User: What surface does this minibinder cover on its target, a winged helix-turn-helix domain-containing protein from Eubacteriales?

Target sequence: MLFGSLQIDPQRRLVLQAGQAVDLTPMEFDILLLLAYRPGQVFTARQIYEAVAADSFDASWTGISSMVYKLRRKLGADIIETVRGHGYRFTPK

Starting binder: PAFLQFLPPDVQEDYRLADEAVEMIERFAEERGLTVAQSFEEVKVFLDPDDQELFELVIAVRAEERRRRAGQ

Structure prediction before any mutation:
């Protein structure tokens, strides 16, 4: 999957930003992949949690906010938009 | 906050990202009947120490702003 300088390889679970490998936790990668599969679609924190946390995530759906923060720090502030009061969407440039 | 303009641009951006995350943490706490501190404890494990300090600062700044508004 290619989004400007961002490359996502679902099979190898690899993320490259401008050709540099970015180290994501398994949960961070799954969130990124979910959002990137449907660019522009708004997902609530609960929807994200239900999609990625089935058997390995003990925190409530509120932990999604911290993981989205980490993704934006690692990959650039512009890759995910926070839609206040609603959720998050993938917004590659 | 006004102090933010005196910080390096990358620190300003980090603060803005943390501010958006903390705002969501505050909304989640309200929906669940928790304090902000209780809600933050749930998400702390996903943050390194520097990010935890930043989130704590943002939480404190936002709480002070709420107190100032309530006192006016």
């Amino acid at each position: 999957m290619l989004f400007g300088s961002l490359q996502i390889d679902p099979q190898r679970r690899l993320v490259l930003q401008a050709g540099q490998a970015v180290d994501l936790t398994p949960m961070e990668f799954d969130i990124l992949l979910l959002l990137a599969y449907r660019p522009g679609q708004v997902f609530t924190a609960r929807q994200i949690y239900e999609a990625v946390a089935a058997d390995s995530f003990d925190a409530s759906w509120t932990g999604i906010s911290s993981m989205v923060y980490k993704l934006r720090r690692k990959l650039g502030a512009d890759i995910i938009e926070t839609v206040r009061g609603h959720g998050y969407r993938f917004t590659p440039k | 906050p006004a102090f933010l303009q005196f910080l390096p641009p990358d620190v300003q951006e980090d603060y803005r990202l943390a501010d958006e995350a903390v705002e969501m943490i505050e909304r989640f706490a309200e929906e669940r009947g928790l304090t902000v501190a209780q809600s933050f404890e749930e998400v702390k494990v996903f943050l390194d120490p520097d990010d935890q300090e930043l989130f704590e600062l943002v939480i404190a700044v936002r709480a002070e702003e709420r107190r100032r508004r309530a006192g006016q």

Expert: It covers a largely helical face bearing the target's aromatic W61 and Y69 and positively charged K70, R72 and R73, and extends to the strand and loop around T82 and R84. All structures and binding outcomes here are computed predictions, with no experimental measurements behind them. Each candidate is compared with the baseline, the best design so far.

User: What happens with L47Y and F55L together?

Expert: The candidate is predicted to bind worse and is dropped. In the baseline, binder L47 and F55 both lie against target Y69, and L47 also meets S66. The candidate has no reliable modelled placement, and neither replacement can be blamed alone.

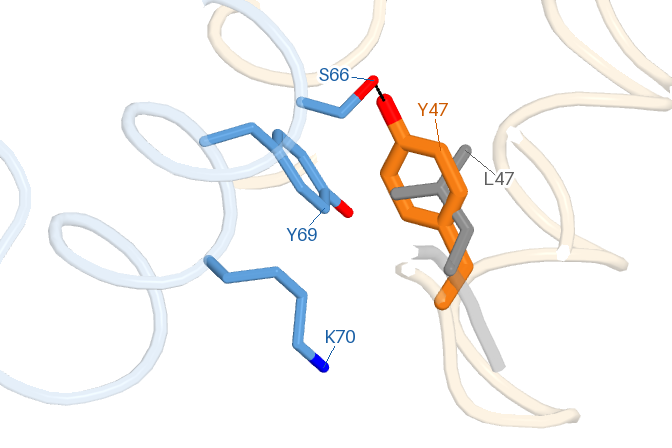
L47Y, with the old side chain gray, the new one orange, and target S66, Y69 and K70 blue. Dashes in these pictures mark polar contacts in a single prediction; some don't hold up in repeat predictions, and the text doesn't count them.

User: And D51F?

Expert: It comes out far behind in the prediction. Binder D51, in helix 4, hydrogen-bonds to target Y69 and forms salt bridges with K70 and R73. Phenylalanine can do neither, a plausible cause, although the candidate's placement is uncertain.

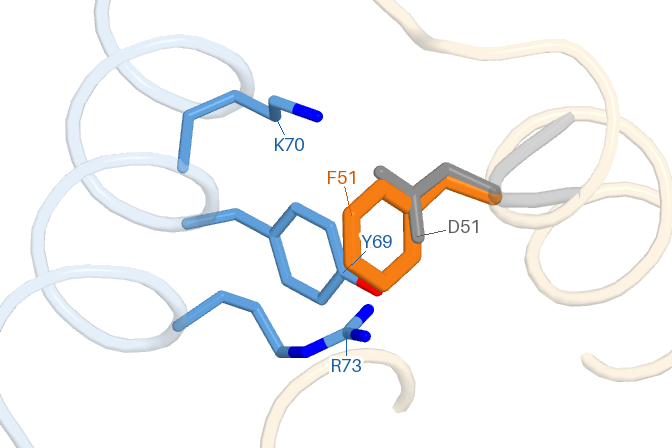
D51F laid onto the earlier pose, beside target Y69, K70 and R73.

User: What about F28Q?

Expert: Predicted binding is about the same, so the baseline stays. This helix 2 position keeps its contact with target W61 and T62 but loses A45, suggesting the ring is dispensable. Elsewhere, binder R32 reaches target T62, and binder R16 approaches the like-charged target R72.

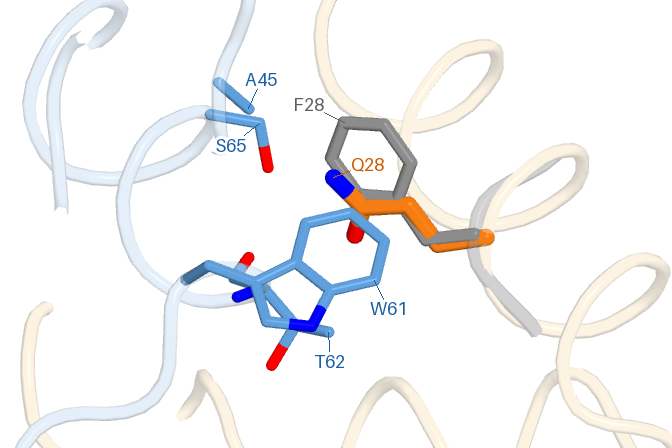
F28Q with target A45, W61, T62 and S65.

User: How does A18I fare?

Expert: It is expected to be a weaker binder. Alanine only grazes target Y69, while isoleucine rests against it, but neighboring binder L17 loses target R73. The added bulk may disturb the fit of helix 2.

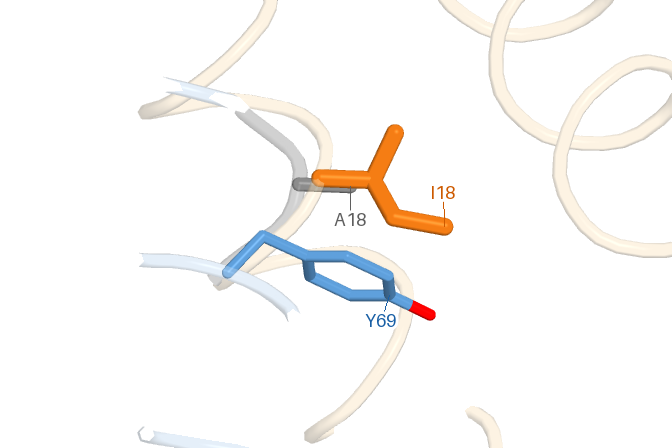
A18I beside target Y69.

User: What does L17Q do?

Expert: The candidate is less likely to bind, by the model. Binder L17 nestles among target Y69, R72, R73 and A77, whereas glutamine keeps only Y69 and A77. Leucine probably suits the nonpolar stems of those arginines better.

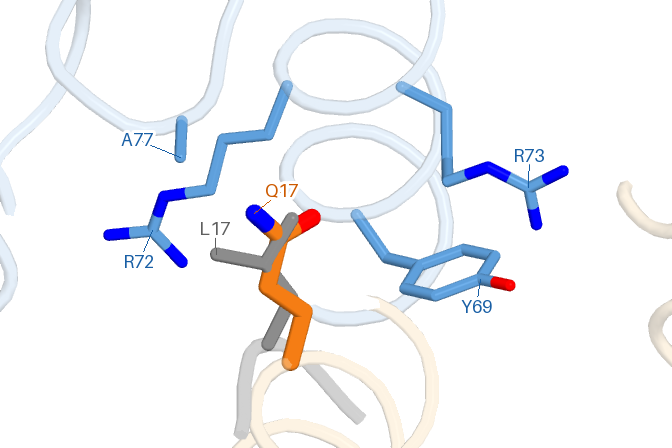
L17Q among target Y69, R72, R73 and A77.

User: And M24D with R27V?

Expert: They come out about level in the prediction and are not kept. Binder position 24 trades contact with target T82 for contact with S65, a salt bridge to R84 and a hydrogen bond to Y88. Position 27 loses its faint touch on target G85. The effects may offset each other, or both may be small.

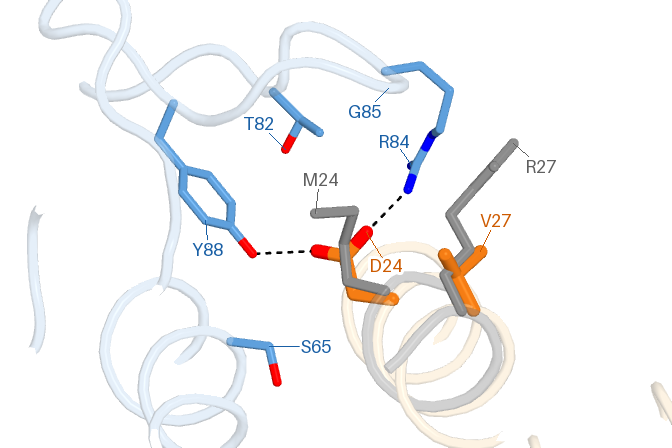
M24D and R27V with target S65, T82, R84, G85 and Y88.

User: What about R27F?

Expert: It is predicted to bind far better and becomes the baseline. Arginine hardly reaches target G85 from helix 2, while phenylalanine settles against it. Glycine leaves its backbone accessible to a flat ring, and removing a positive charge near target R84 may also help. Binder M24 gains contact with target R84 and Y88, and binder V43 gains a backbone hydrogen bond with target S66.

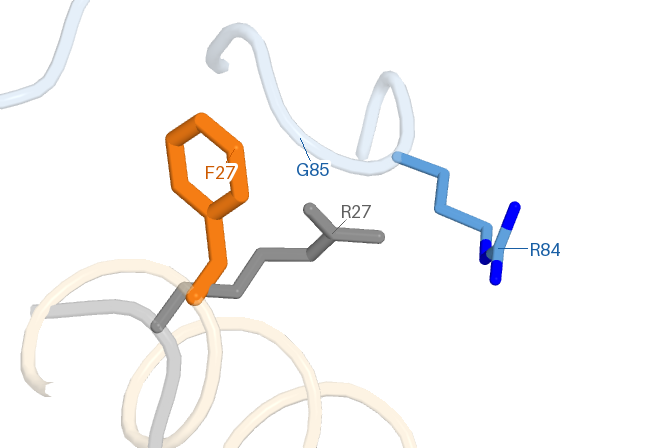
R27F beside target R84 and G85.

User: How do I25L and F28L do together?

Expert: Expected binding is essentially unchanged, and neither is kept. Binder L28 retains the ring's partners, target A45, W61 and T62, while position 25 goes from grazing S65 to resting on T62. Contacts elsewhere are reshuffled: binder R32 gains a hydrogen bond to target T62, for instance, while binder E31 loses a salt bridge with target R46.

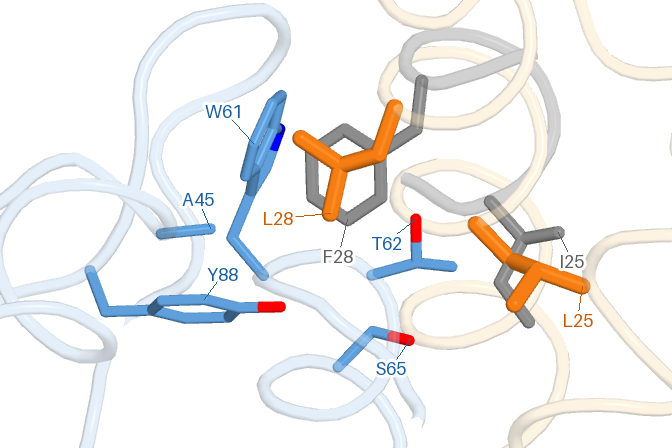
I25L and F28L with target A45, W61, T62, S65 and Y88.

User: And D14A?

Expert: It comes out ahead in the prediction and is carried forward. Alanine, in helix 2, stays against target R73 but gives up the aspartate's salt bridge. The contacts do not explain the gain, though alanine's preference for helices might.

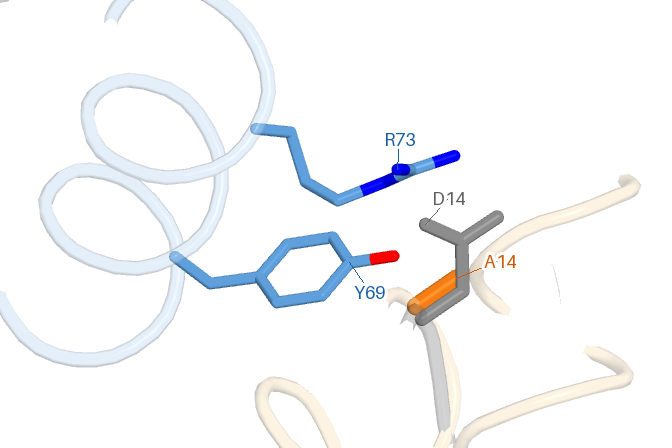
D14A near target Y69 and R73.

User: What happens with V43A and R66K?

Expert: This candidate is expected to be a stronger binder, and both replacements join the baseline. In helix 3, A43 keeps target T62 and the backbone hydrogen bond with S66 but leaves G63. Binder position 66 has no lasting target contact either way. Binder D10 gains a salt bridge with target R73, and binder R32 gains a hydrogen bond to target T62 as binder E42 loses one. A smaller side chain may let the binder settle differently, but neither replacement can be credited alone.

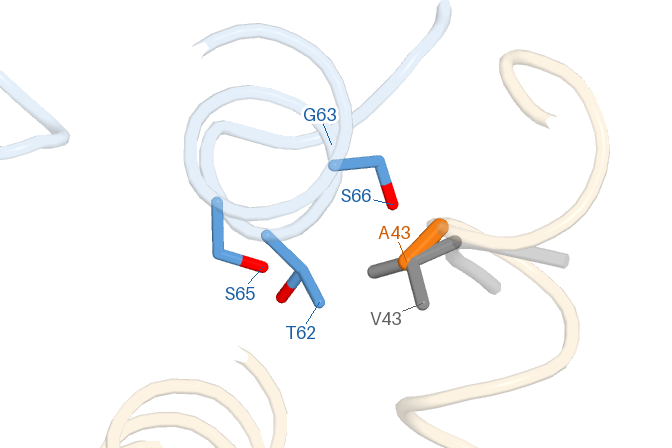
V43A with target T62, G63, S65 and S66.

User: How does D51A fare?

Expert: It is predicted to bind worse. Alanine only brushes target Y69, losing the hydrogen bond to it and the salt bridge with K70. Binder D48 also loses its bridge to that lysine, and a new backbone hydrogen bond between binder F46 and target K70 apparently cannot compensate.

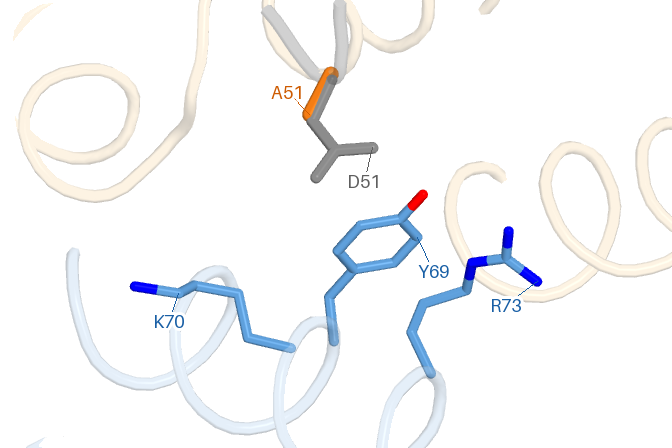
D51A beside target Y69, K70 and R73.

User: What about R32H?

Expert: It is about as likely to bind, by the model, so R32 stays. Histidine remains against target W61 without the arginine's hydrogen bonds to S60 and T62, suggesting those bonds add little.

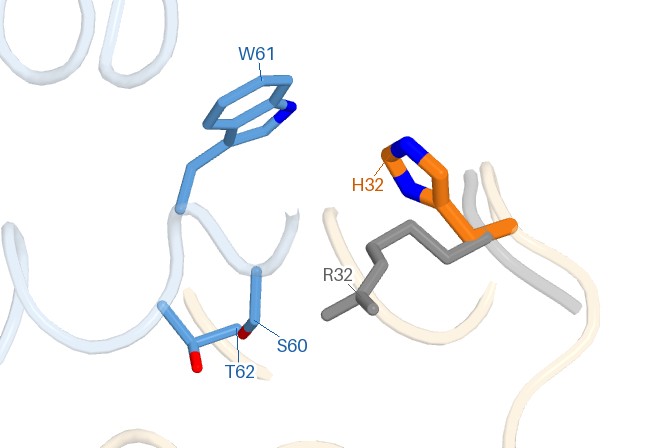
R32H with target S60, W61 and T62.

User: And L47F?

Expert: The prediction puts it far behind. From a binder loop, leucine touches target S66, Y69 and K70, while phenylalanine keeps only S66. Binder D10 also loses its bridge to target R73, and binder R32 and A43 lose links to target T62. The rigid ring may fit poorly enough to shift the wider interface.

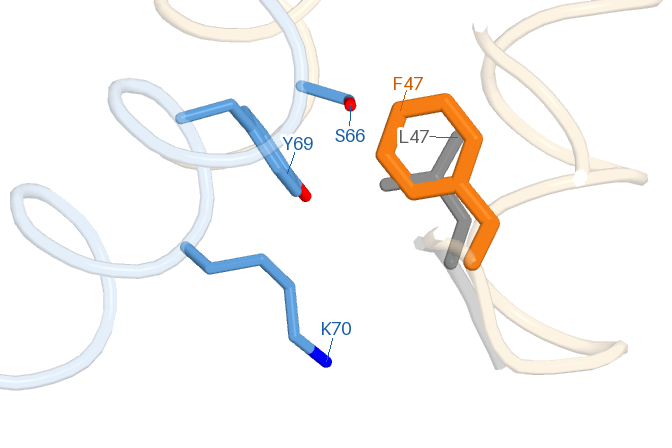
L47F beside target S66, Y69 and K70.

User: What does D51W do?

Expert: A far weaker binder is expected. Tryptophan puts a large, uncharged ring where aspartate engages target Y69 and K70. No dependable bound arrangement emerges, so its own contacts are unknown.

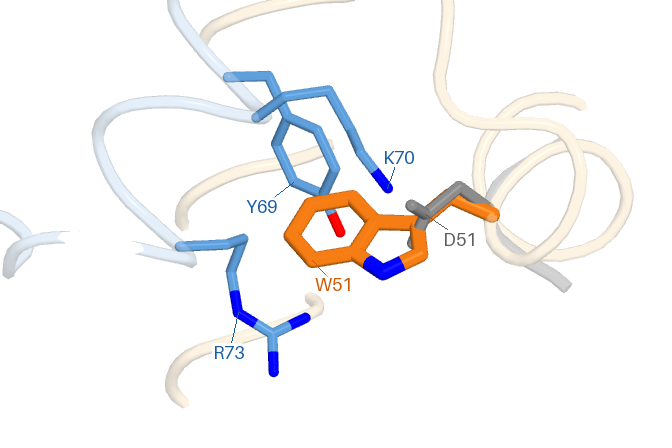
D51W laid onto the earlier pose, with target Y69, K70 and R73.

User: How about I25Q together with D51F?

Expert: The pair comes out behind in the prediction. Binder I25 rests against target T62, whereas Q25 hydrogen-bonds to that residue's backbone and to S65. Binder F51 still touches target Y69 but loses the hydrogen bond and the K70 salt bridge. That loss probably matters, though glutamine's own effect is not isolated.

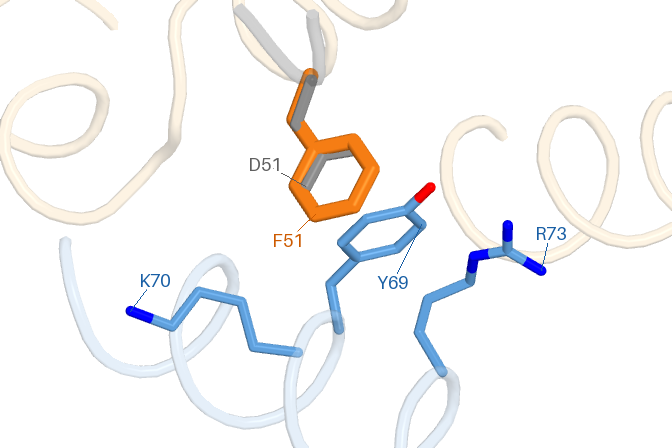
D51F near target Y69, K70 and R73.

User: And D51M?

Expert: It is predicted to bind far worse. Methionine touches target Y69 without the aspartate's polar bonds. Binder L47 also loses target Y69 and K70, and binder D48 loses its salt bridge, suggesting that D51 helps position the adjoining loop.

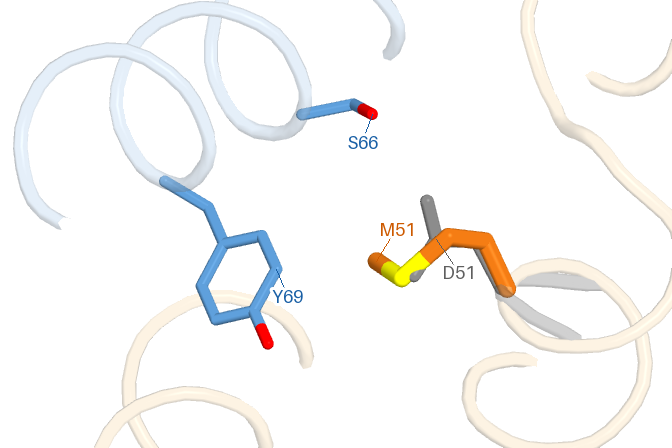
D51M, with the old binder laid onto the new pose, beside target S66 and Y69.

User: What happens with I25Y?

Expert: By the model, it is less likely to bind. Tyrosine keeps target T62, adds S65 and hydrogen-bonds to S66, while binder M24 loses target G87. Its bulk may nudge helix 2, but the contacts give no clear explanation.

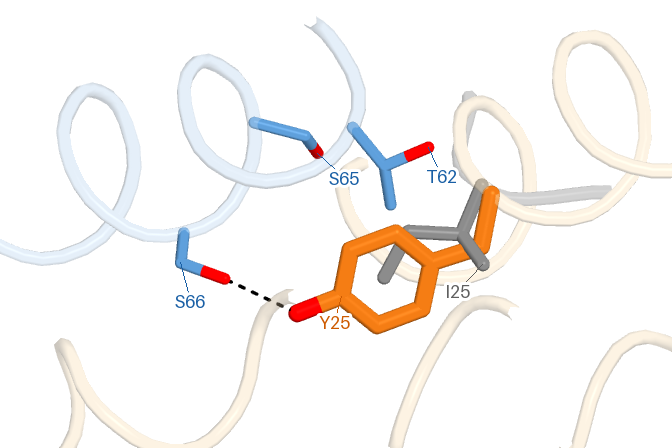
I25Y with target T62, S65 and S66.

User: How do F28S and F46L fare?

Expert: Predicted binding holds about steady, and the baseline stays. Binder S28 exchanges the ring's contacts with target A45, W61 and T62 for a hydrogen bond to T62. In helix 3, L46 keeps target G63 and M67, loses F57 and A59, and adds S66. Neither ring appears essential, at least in this combination.

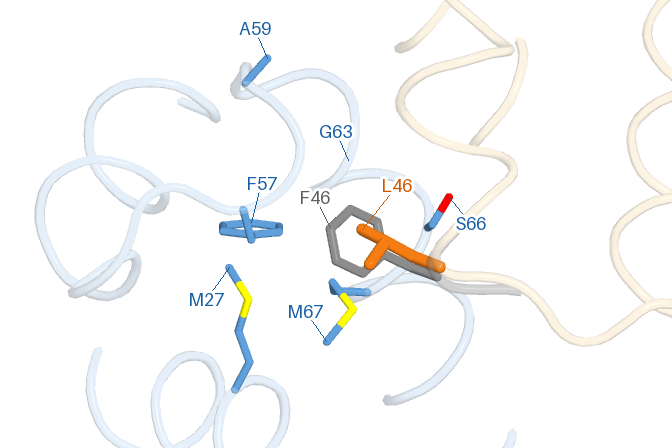
F46L among target M27, F57, A59, G63, S66 and M67.

User: What about D51N?

Expert: It falls far behind in the prediction, with no trustworthy placement on the target. Asparagine nearly matches aspartate in shape but is neutral, which suggests that the negative charge facing target K70 matters.

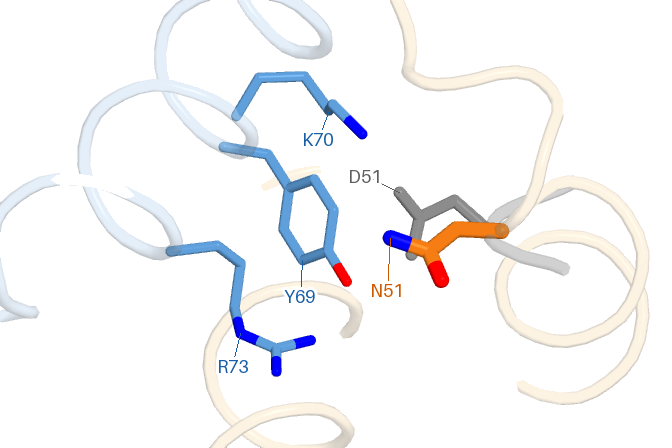
D51N laid onto the earlier pose, near target Y69, K70 and R73.

User: Which design is best overall?

Expert: The one carrying D14A, R27F, V43A and R66K. It is predicted to bind far better than the start, and its interface is modelled with confidence.

Its sequence: PAFLQFLPPDVQEAYRLADEAVEMIEFFAEERGLTVAQSFEEAKVFLDPDDQELFELVIAVRAEEKRRRAGQ

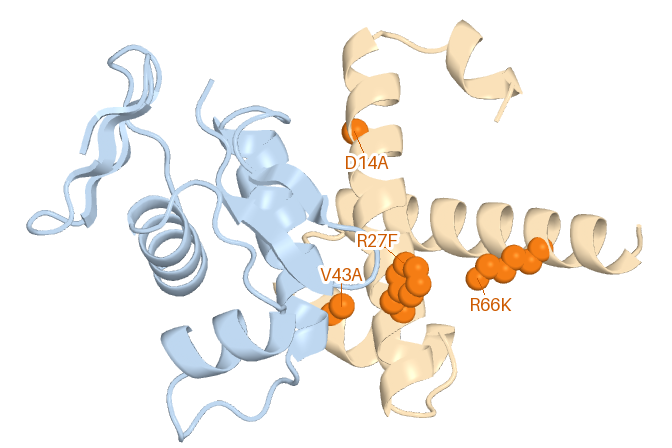
The final complex, with the target pale blue, the binder pale orange and side chains that differ from the start as orange spheres.

User: What does this target want from a binder?

Expert: Around target Y69 and K70, the predictions favor aspartate at binder position 51 and leucine at 47, accompanied by the salt bridge from binder D48. Every candidate that removes the charge at 51 or puts an aromatic ring at 47 comes out behind.

Along binder helix 2, they favor leucine at 17 against target Y69, R72 and R73, and phenylalanine at 27 against target R84 and G85. Alanine is favored at binder position 14, and also at 43 when paired with K66. Binder positions 24, 28, 32 and 46 appear more tolerant, although the replacements at 24 and 46 occur only alongside others.

The predictions argue against extra bulk such as isoleucine at binder position 18 or tyrosine at 25, even though both touch more of the target. They favor keeping 18 small and 25 a medium-sized aliphatic residue.